Designing a minibinder against a DUF1850 domain-containing protein

The target is a DUF1850 domain-containing protein from Alphaproteobacteria.

Target sequence: MNVCLLAGVLYTLSWTHSVEKVTWEEDWRVSKGRLVLVEARIQGSGAGMEPGEDAVLKNGFWRWRPKIPPLDRLILTQSYYATDYRLCWLGECHAMSDLAPDAPTVELTACP

Starting binder sequence: SKEDLKEVLEEIQKLFQELYEEAKENGANDKAIQLMKAAIEESKKAKNEEEMLEALKVFKSFLTSYKFFVEDFPNFKKALKILKKVLKENQ

Predicted structure:
């Protein structure tokens, strides 16, 4: 199942870490037809949760800018045992299972 | 030197390939696995000293950003130690 991202729109991918039960967020956008990770965030609700040397705590989240290469696609697994992803844009949030019902995997790409 | 950076990059690429295979075999987070593969493949495009240093920074950024998904796998500690040393020496 494919979900495409529009250029000029900021998307927030979020999920709950299965072990620690804290929210992770990542901001993605399209640049030159590829997916670019802009910022990563981890909810700062427990001791030892900061991600590393360059993270700053702001508005309840540790945040930093990973150096990840642009991607042609991002493939997300959906199952009872896998991460429950949500995708937010333009002020609204959607469960990935609502965007791609009954799909074991969802492929994120830039819209043509 | 450029030859020293090339040797370090090749060693890190090997350590990451092993980390990637172990993480995949043990069902690690699917996004973390994809990001490791992307870092490895992008690093193969490095043609000069500046690009080799940038590739090494990408590898280090992955380990620090996503440590909670990969810190228990072989080669994490060794790769991070090498990356911290080489990037400090080439600031």
């Amino acid at each position: 199942m494919n979900v495409c991202l529009l250029a000029g729109v900021l998307y927030t991918l979020s999920w709950t870490h299965s072990v620690e039960k804290v929210t992770w967020e990542e901001d993605w956008r399209v640049s030159k037809g590829r997916l670019v990770l802009v910022e990563a965030r981890i909810q700062g609700s427990g001791a030892g949760m900061e991600p590393g040397e360059d993270a700053v705590l702001k508005n309840g989240f540790w945040r930093w800018r990973p150096k990840i290469p642009p991607l042609d696609r991002l493939i997300l697994t959906q199952s009872y045992y896998a991460t429950d992803y949500r995708l937010c844009w333009l002020g609204e949030c959607h469960a990935m299972s609502d965007l791609a019902p009954d799909a074991p995997t969802v492929e994120l790409t830039a819209c043509p | 030197s450029k030859e020293d950076l090339k040797e370090v990059l090749e060693e890190i690429q090997k350590l990451f390939q092993e980390l990637y295979e172990e993480a995949k075999e043990n069902g690690a987070n699917d996004k973390a696995i994809q990001l490791m593969k992307a870092a490895i493949e992008e690093s193969k495009k490095a043609k000069n000293e500046e690009e080799m240093l940038e590739a090494l920074k990408v590898f280090k950024s992955f380990l620090t950003s996503y440590k909670f998904f990969v810190e228990d796998f072989p080669n994490f500690k060794k790769a991070l130690k090498i990356l911290k040393k080489v990037l400090k020496e080439n600031q």

All structures and binding changes described here are computed predictions, not experimental observations.

1. The first mutant carries Met52Ile, in binder helix 3, where methionine makes no lasting contact with the target. Predicted engagement of the target persists essentially unchanged. Isoleucine also stays off the interface, which probably explains the tie, and the starting design remains the running best.

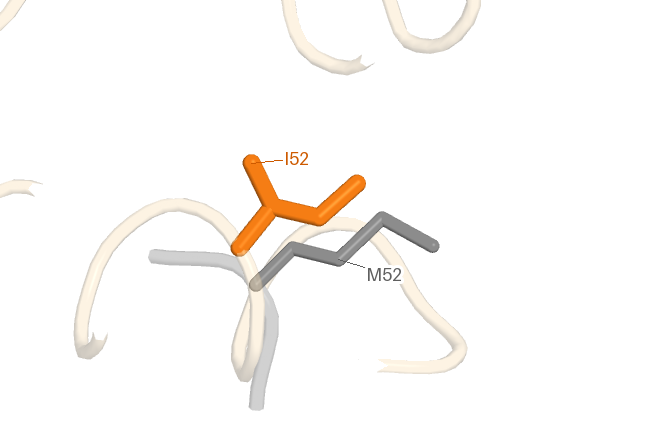
Met52Ile, with the old side chain gray and the new one orange; target residues, blue in the close-ups, are too distant to appear here. Dashes in these pictures mark polar contacts in a single prediction; the discussion ignores those that don't recur across predictions.

2. Leu35Ile alters a helix 2 leucine that rests against target Ile68. The modelled interaction keeps about the strength of the running best. Isoleucine still meets Ile68, which may be enough, although a few contacts elsewhere disappear, including the salt bridge from binder Lys60 to target Glu53. Leu35 stays.

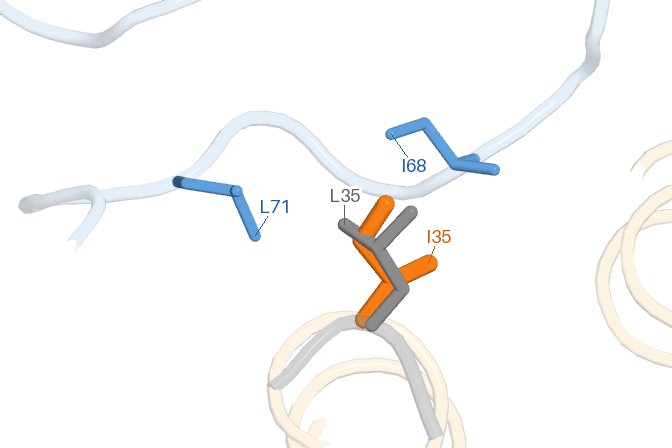
Leu35Ile beside target Ile68 and Leu71.

3. Asn29Gln lengthens a binder loop residue that only grazes target Thr83 and Tyr85. Here the substitution raises predicted binding. Glutamine lies against target Trp15 and hydrogen-bonds to Tyr85, so firmer anchoring of the loop is the likely benefit. This mutant becomes the running best.

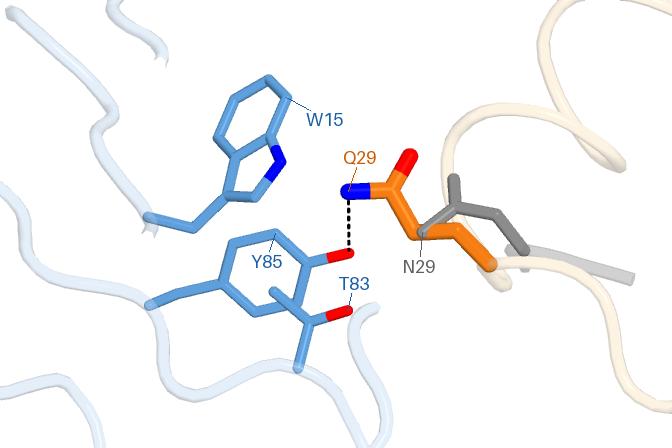
Asn29Gln with target Trp15, Thr83 and Tyr85.

4. Lys31Thr/Ser65Thr changes two helices. In helix 2, Lys31 touches target Leu13, Trp15 and Leu74 and forms a salt bridge with Glu26; in helix 3, Ser65 touches target Trp64 and Pro66 and hydrogen-bonds to Trp64. Assuming the binder acquires both substitutions, the complex is expected to be more stable. Thr31 hydrogen-bonds to target Glu26 and fits against it, Trp28 and Leu74, while Thr65 keeps serine's contacts. Binder Leu35 now reaches target Trp28 and Leu71, and binder Phe62 reaches target Ile68, though binder Lys57 leaves target Lys67. The compact Thr31 may let the hydrophobic surfaces settle together, but neither substitution is tested alone. Both are carried forward.

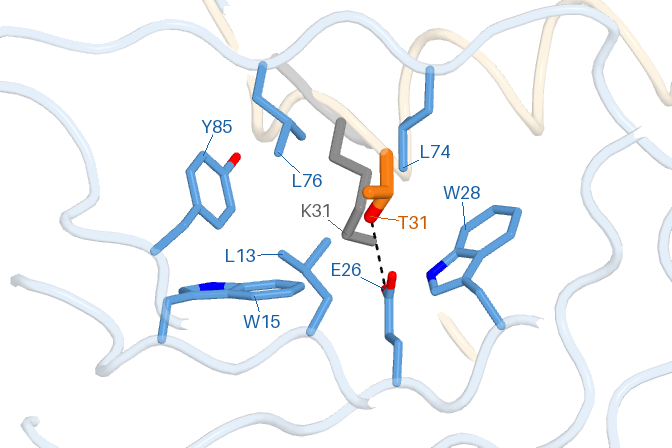
Lys31Thr among target Leu13, Trp15, Glu26, Trp28 and Leu74.

5. Phe69Tyr adds a hydroxyl to a helix 3 ring that sits against target Trp15, His17 and Trp24. With it in place, the binder appears in the prediction to match the running best. Tyrosine keeps His17 and Trp24 and exchanges packing against Trp15 for a hydrogen bond, plausibly an even trade. Phe69 is retained.

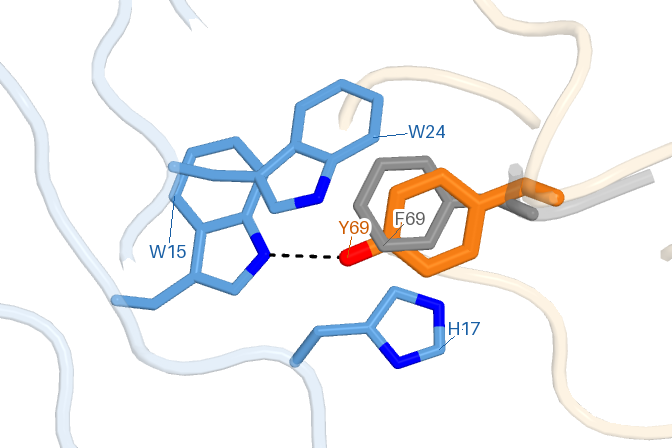
Phe69Tyr with target Trp15, His17 and Trp24.

6. Gln34Lys replaces a helix 2 glutamine that lies along target Leu74 and Ile75 and hydrogen-bonds to the Ile75 backbone. The computed affinity trails that of the running best by a wide margin. The mutant cannot be placed reliably on the target, so its contacts are unknown. An amide can both donate and accept hydrogen bonds, and probably suits this strand's backbone better than a charged amine does. Gln34 stays.

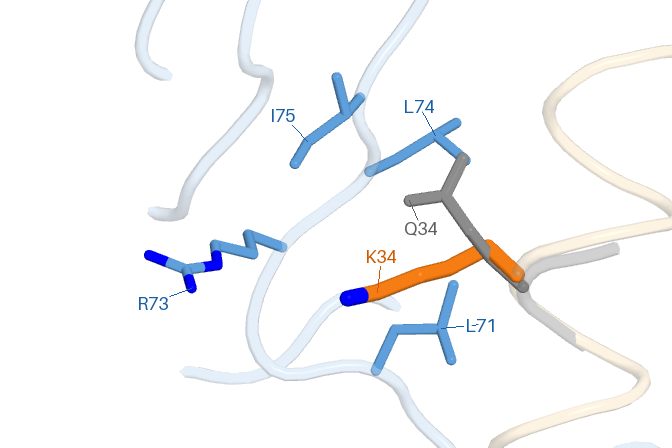
Gln34Lys near target Leu71, Arg73, Leu74 and Ile75.

7. Asp30Asn neutralizes a helix 2 aspartate that touches target Leu76 and Tyr85 and hydrogen-bonds to Tyr85 and to both the backbone and side chain of Thr77. Predicted engagement of the target wanes sharply. Asparagine keeps Leu76 and the backbone bond, but loses Tyr85 and the bond to the Thr77 side chain. The site seems to need a carboxylate, whose oxygens can both accept hydrogen bonds; asparagine replaces one with a donor. Asp30 stays.

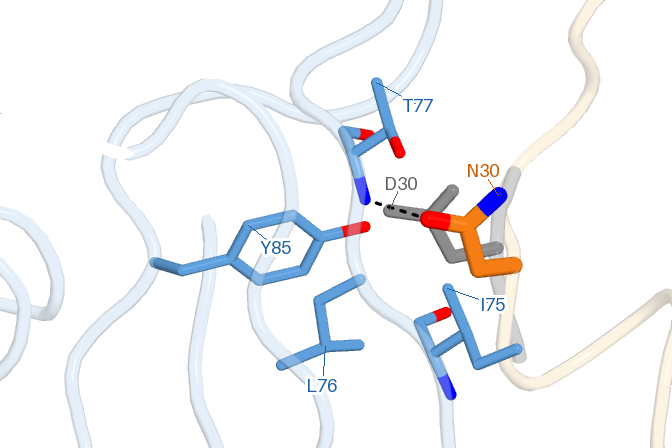
Asp30Asn with target Ile75, Leu76, Thr77 and Tyr85.

8. Phe62Leu removes a helix 3 ring that leans on target Ile68. The modelled interaction loses strength against the running best. Leucine still touches Ile68, but binder Ser61, Thr65 and Tyr66 lose contacts with target Lys67, Pro66 and Leu37, respectively. The larger hydrophobic ring may seat this helix better, and Phe62 is kept.

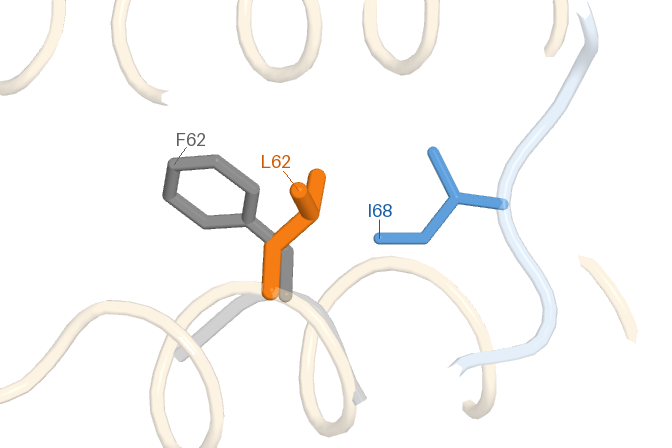
Phe62Leu beside target Ile68.

9. Lys67Ala shortens a lysine in binder helix 3 that only brushes target Glu50. Here the substitution raises computed binding. Alanine makes no persistent target contact, and binder Val58, Ser61 and Thr65 each lose an interaction, so the contacts do not explain the gain. Alanine's preference for helices is one possible cause. This mutant becomes the running best.

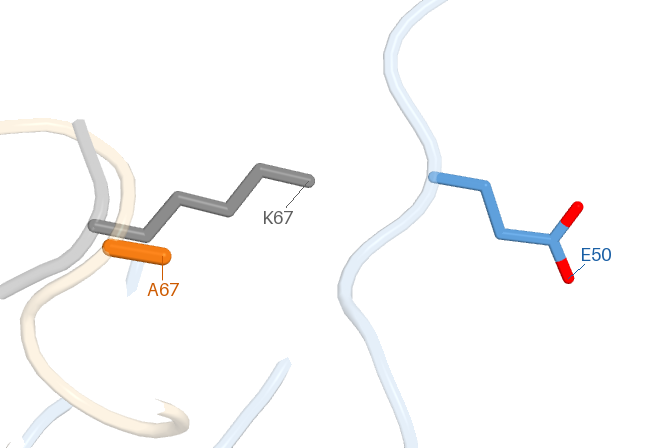
Binder Lys67Ala near target Glu50.

10. Thr64Asn changes a helix 3 threonine in marginal contact with target Asp54 and Trp64. Assuming the binder acquires it, the complex is predicted to be about as stable as before. Asparagine meets target Gly52 and Glu53 and hydrogen-bonds to the Glu53 backbone. The cost of stripping water from these polar groups may cancel the benefit. Thr64 stays.

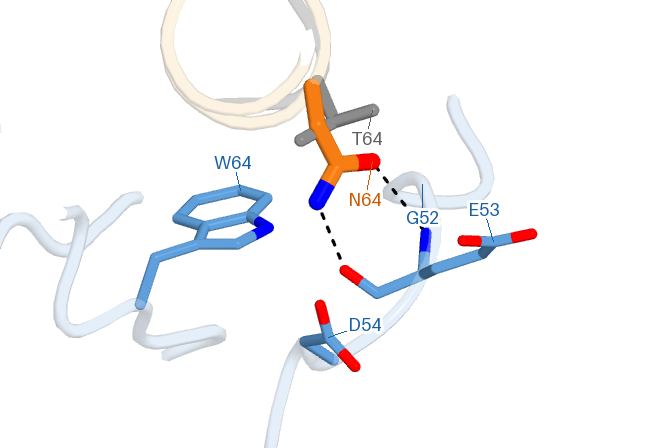
Thr64Asn with target Gly52, Glu53, Asp54 and Trp64.

11. Asp30Glu/Ala39Leu enlarges two helix 2 residues: Asp30, which touches target Leu76 and bonds to Thr77 and Tyr85, and Ala39, which scarcely reaches target Pro69. With both in place, the binder is predicted to fall far short of the running best. Glutamate keeps the hydrogen bonds but no longer packs against Tyr85, while leucine presses on target Ile68 and Pro69. Binder Leu35 also loses target Trp28, and binder Phe68 loses target Glu20. Extra bulk at either site could shift the helix, so the blame cannot be assigned. Neither substitution is kept.

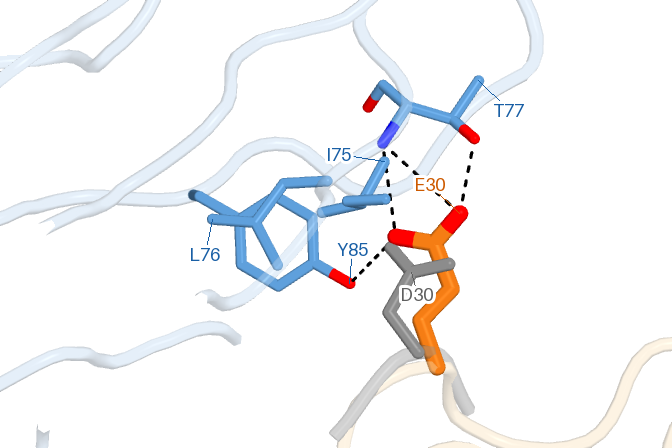
Asp30Glu with target Ile75, Leu76, Thr77 and Tyr85.

12. Glu42Arg reverses the charge of a helix 2 residue lying against target Pro69. The predicted affinity roughly equals that of the running best. Arginine makes the same contact, suggesting that the side chain's hydrocarbon stretch matters more here than its charge. Glu42 stays.

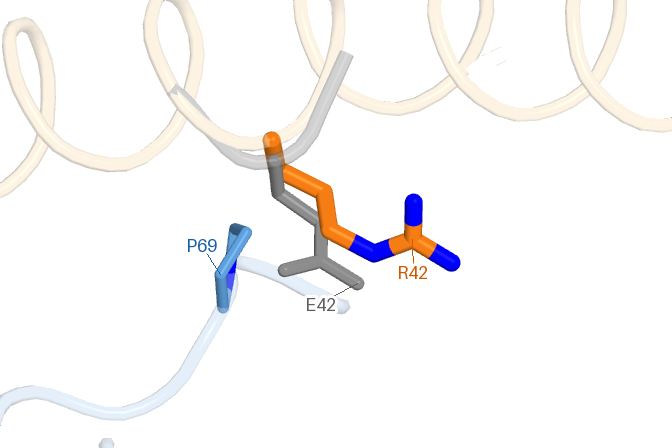
Glu42Arg beside target Pro69.

13. Gln29Asn restores the original loop residue where glutamine touches target Trp15 and hydrogen-bonds to Tyr85. Modelled engagement of the target persists at about the same level. Asparagine now makes both contacts, which it lacked in the starting design. The intervening substitutions may have brought the loop within reach, so the value of a residue seems to depend on its surroundings. Gln29 is retained.

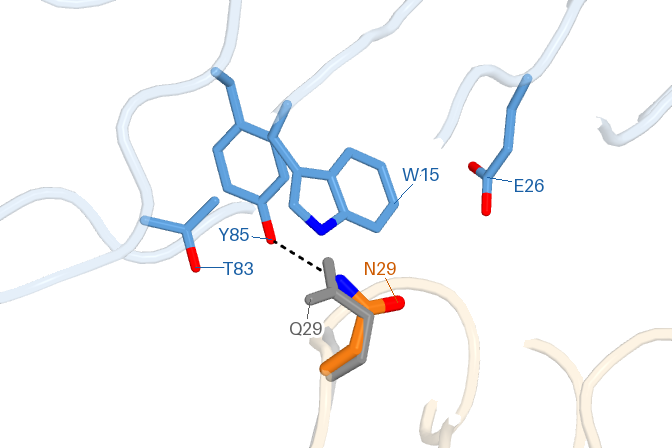
Gln29Asn with target Trp15, Glu26, Thr83 and Tyr85.

14. Phe62His puts a smaller, more polar ring where phenylalanine meets target Ile68. The computed interaction loses strength against the running best. Histidine keeps that contact and several neighbors regain theirs, but binder Tyr66 loses target Leu37, as it does with Phe62Leu. Both results suggest a preference for a large hydrophobic ring, and Phe62 stays.

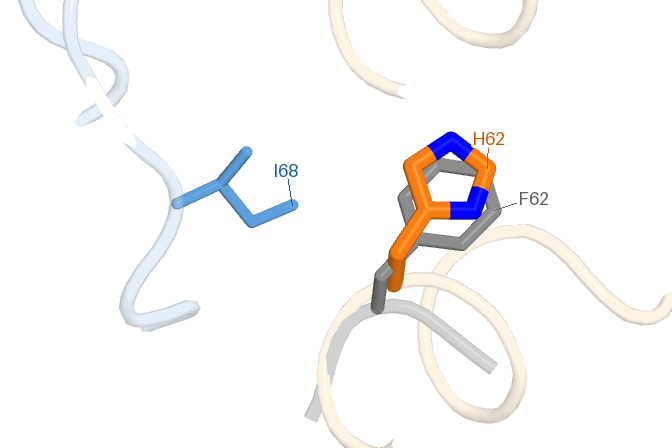
Phe62His beside target Ile68.

15. Phe68His alters a helix 3 ring nestled against target His17, Glu20 and Ile42. Here the substitution lowers predicted binding. Histidine holds only Ile42, and binder Gln34 loses target Leu74. Contacts gained elsewhere along helix 3 apparently cannot replace phenylalanine's broader nonpolar surface. Phe68 is kept.

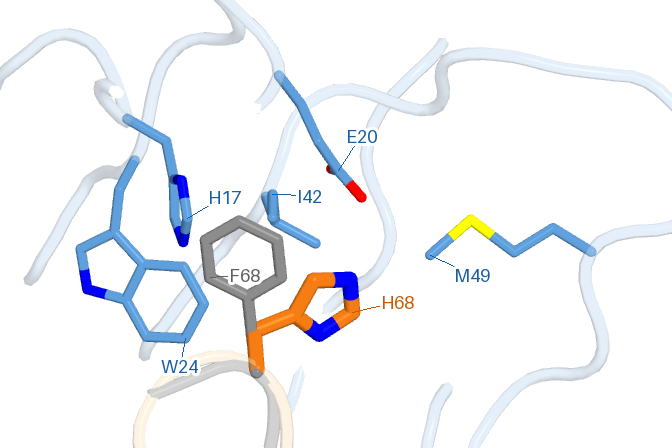
Phe68His among target His17, Glu20, Trp24, Ile42 and Met49.

16. Ala38Gln extends a helix 2 alanine that just skims target Pro69 and Leu71. Assuming the binder acquires it, the complex is expected to be about as stable as before. Glutamine lies across target Pro69, Pro70 and Leu71 and hydrogen-bonds to the Pro70 backbone. Immobilizing a flexible side chain may cost as much as these contacts return. Ala38 stays.

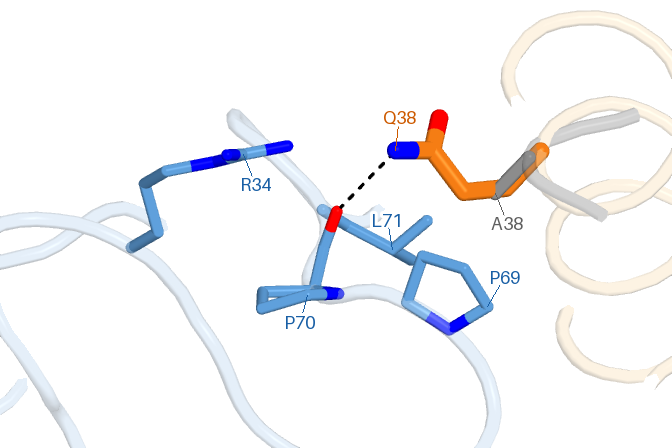
Ala38Gln with target Arg34, Pro69, Pro70 and Leu71.

The best design overall is mutant 9, which carries Asn29Gln/Lys31Thr/Ser65Thr/Lys67Ala. It is predicted to bind far better than the starting design, and its interface is modelled with confidence.

Final binder sequence: SKEDLKEVLEEIQKLFQELYEEAKENGAQDTAIQLMKAAIEESKKAKNEEEMLEALKVFKSFLTTYAFFVEDFPNFKKALKILKKVLKENQ

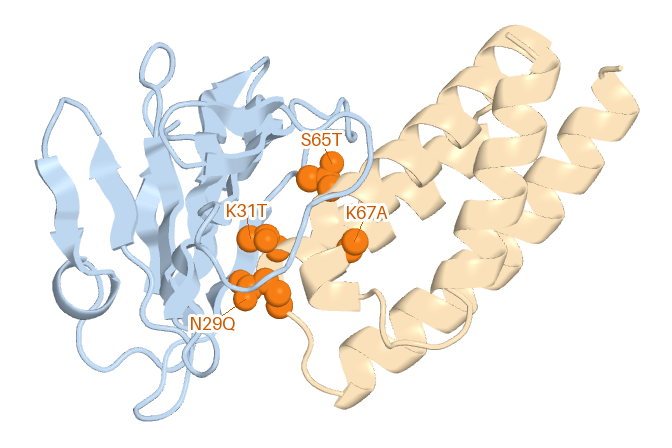
The final complex, with the target pale blue, the binder pale orange and the side chains that differ from the start as orange spheres.

The predictions favor a binder that offers precise polar partners to the target's strands. Binder Asp30 supplies a carboxylate to target Thr77 and Tyr85, and binder Gln34 an amide to the backbone of target Ile75. At binder position 29, either glutamine or asparagine serves target Trp15 and Tyr85 once the other substitutions are present. Threonines at 31 and 65 are favored as a pair, and binder Thr31 and Tyr66 both hydrogen-bond to target Glu26.

Around these bonds, the predictions favor hydrophobic packing: leucine or isoleucine at binder position 35 and phenylalanine at 62 against target Ile68, phenylalanine at 68 against target His17 and Ile42, and phenylalanine or tyrosine at 69 against target Trp15 and Trp24. Alanine is preferred to lysine at binder position 67. The binder changes to avoid are asparagine at 30, lysine at 34, smaller or more polar replacements for Phe62 and Phe68, and enlarging positions 30 and 39 together. Added contacts at 38 and 64, like charge reversal at 42, bring no clear predicted gain.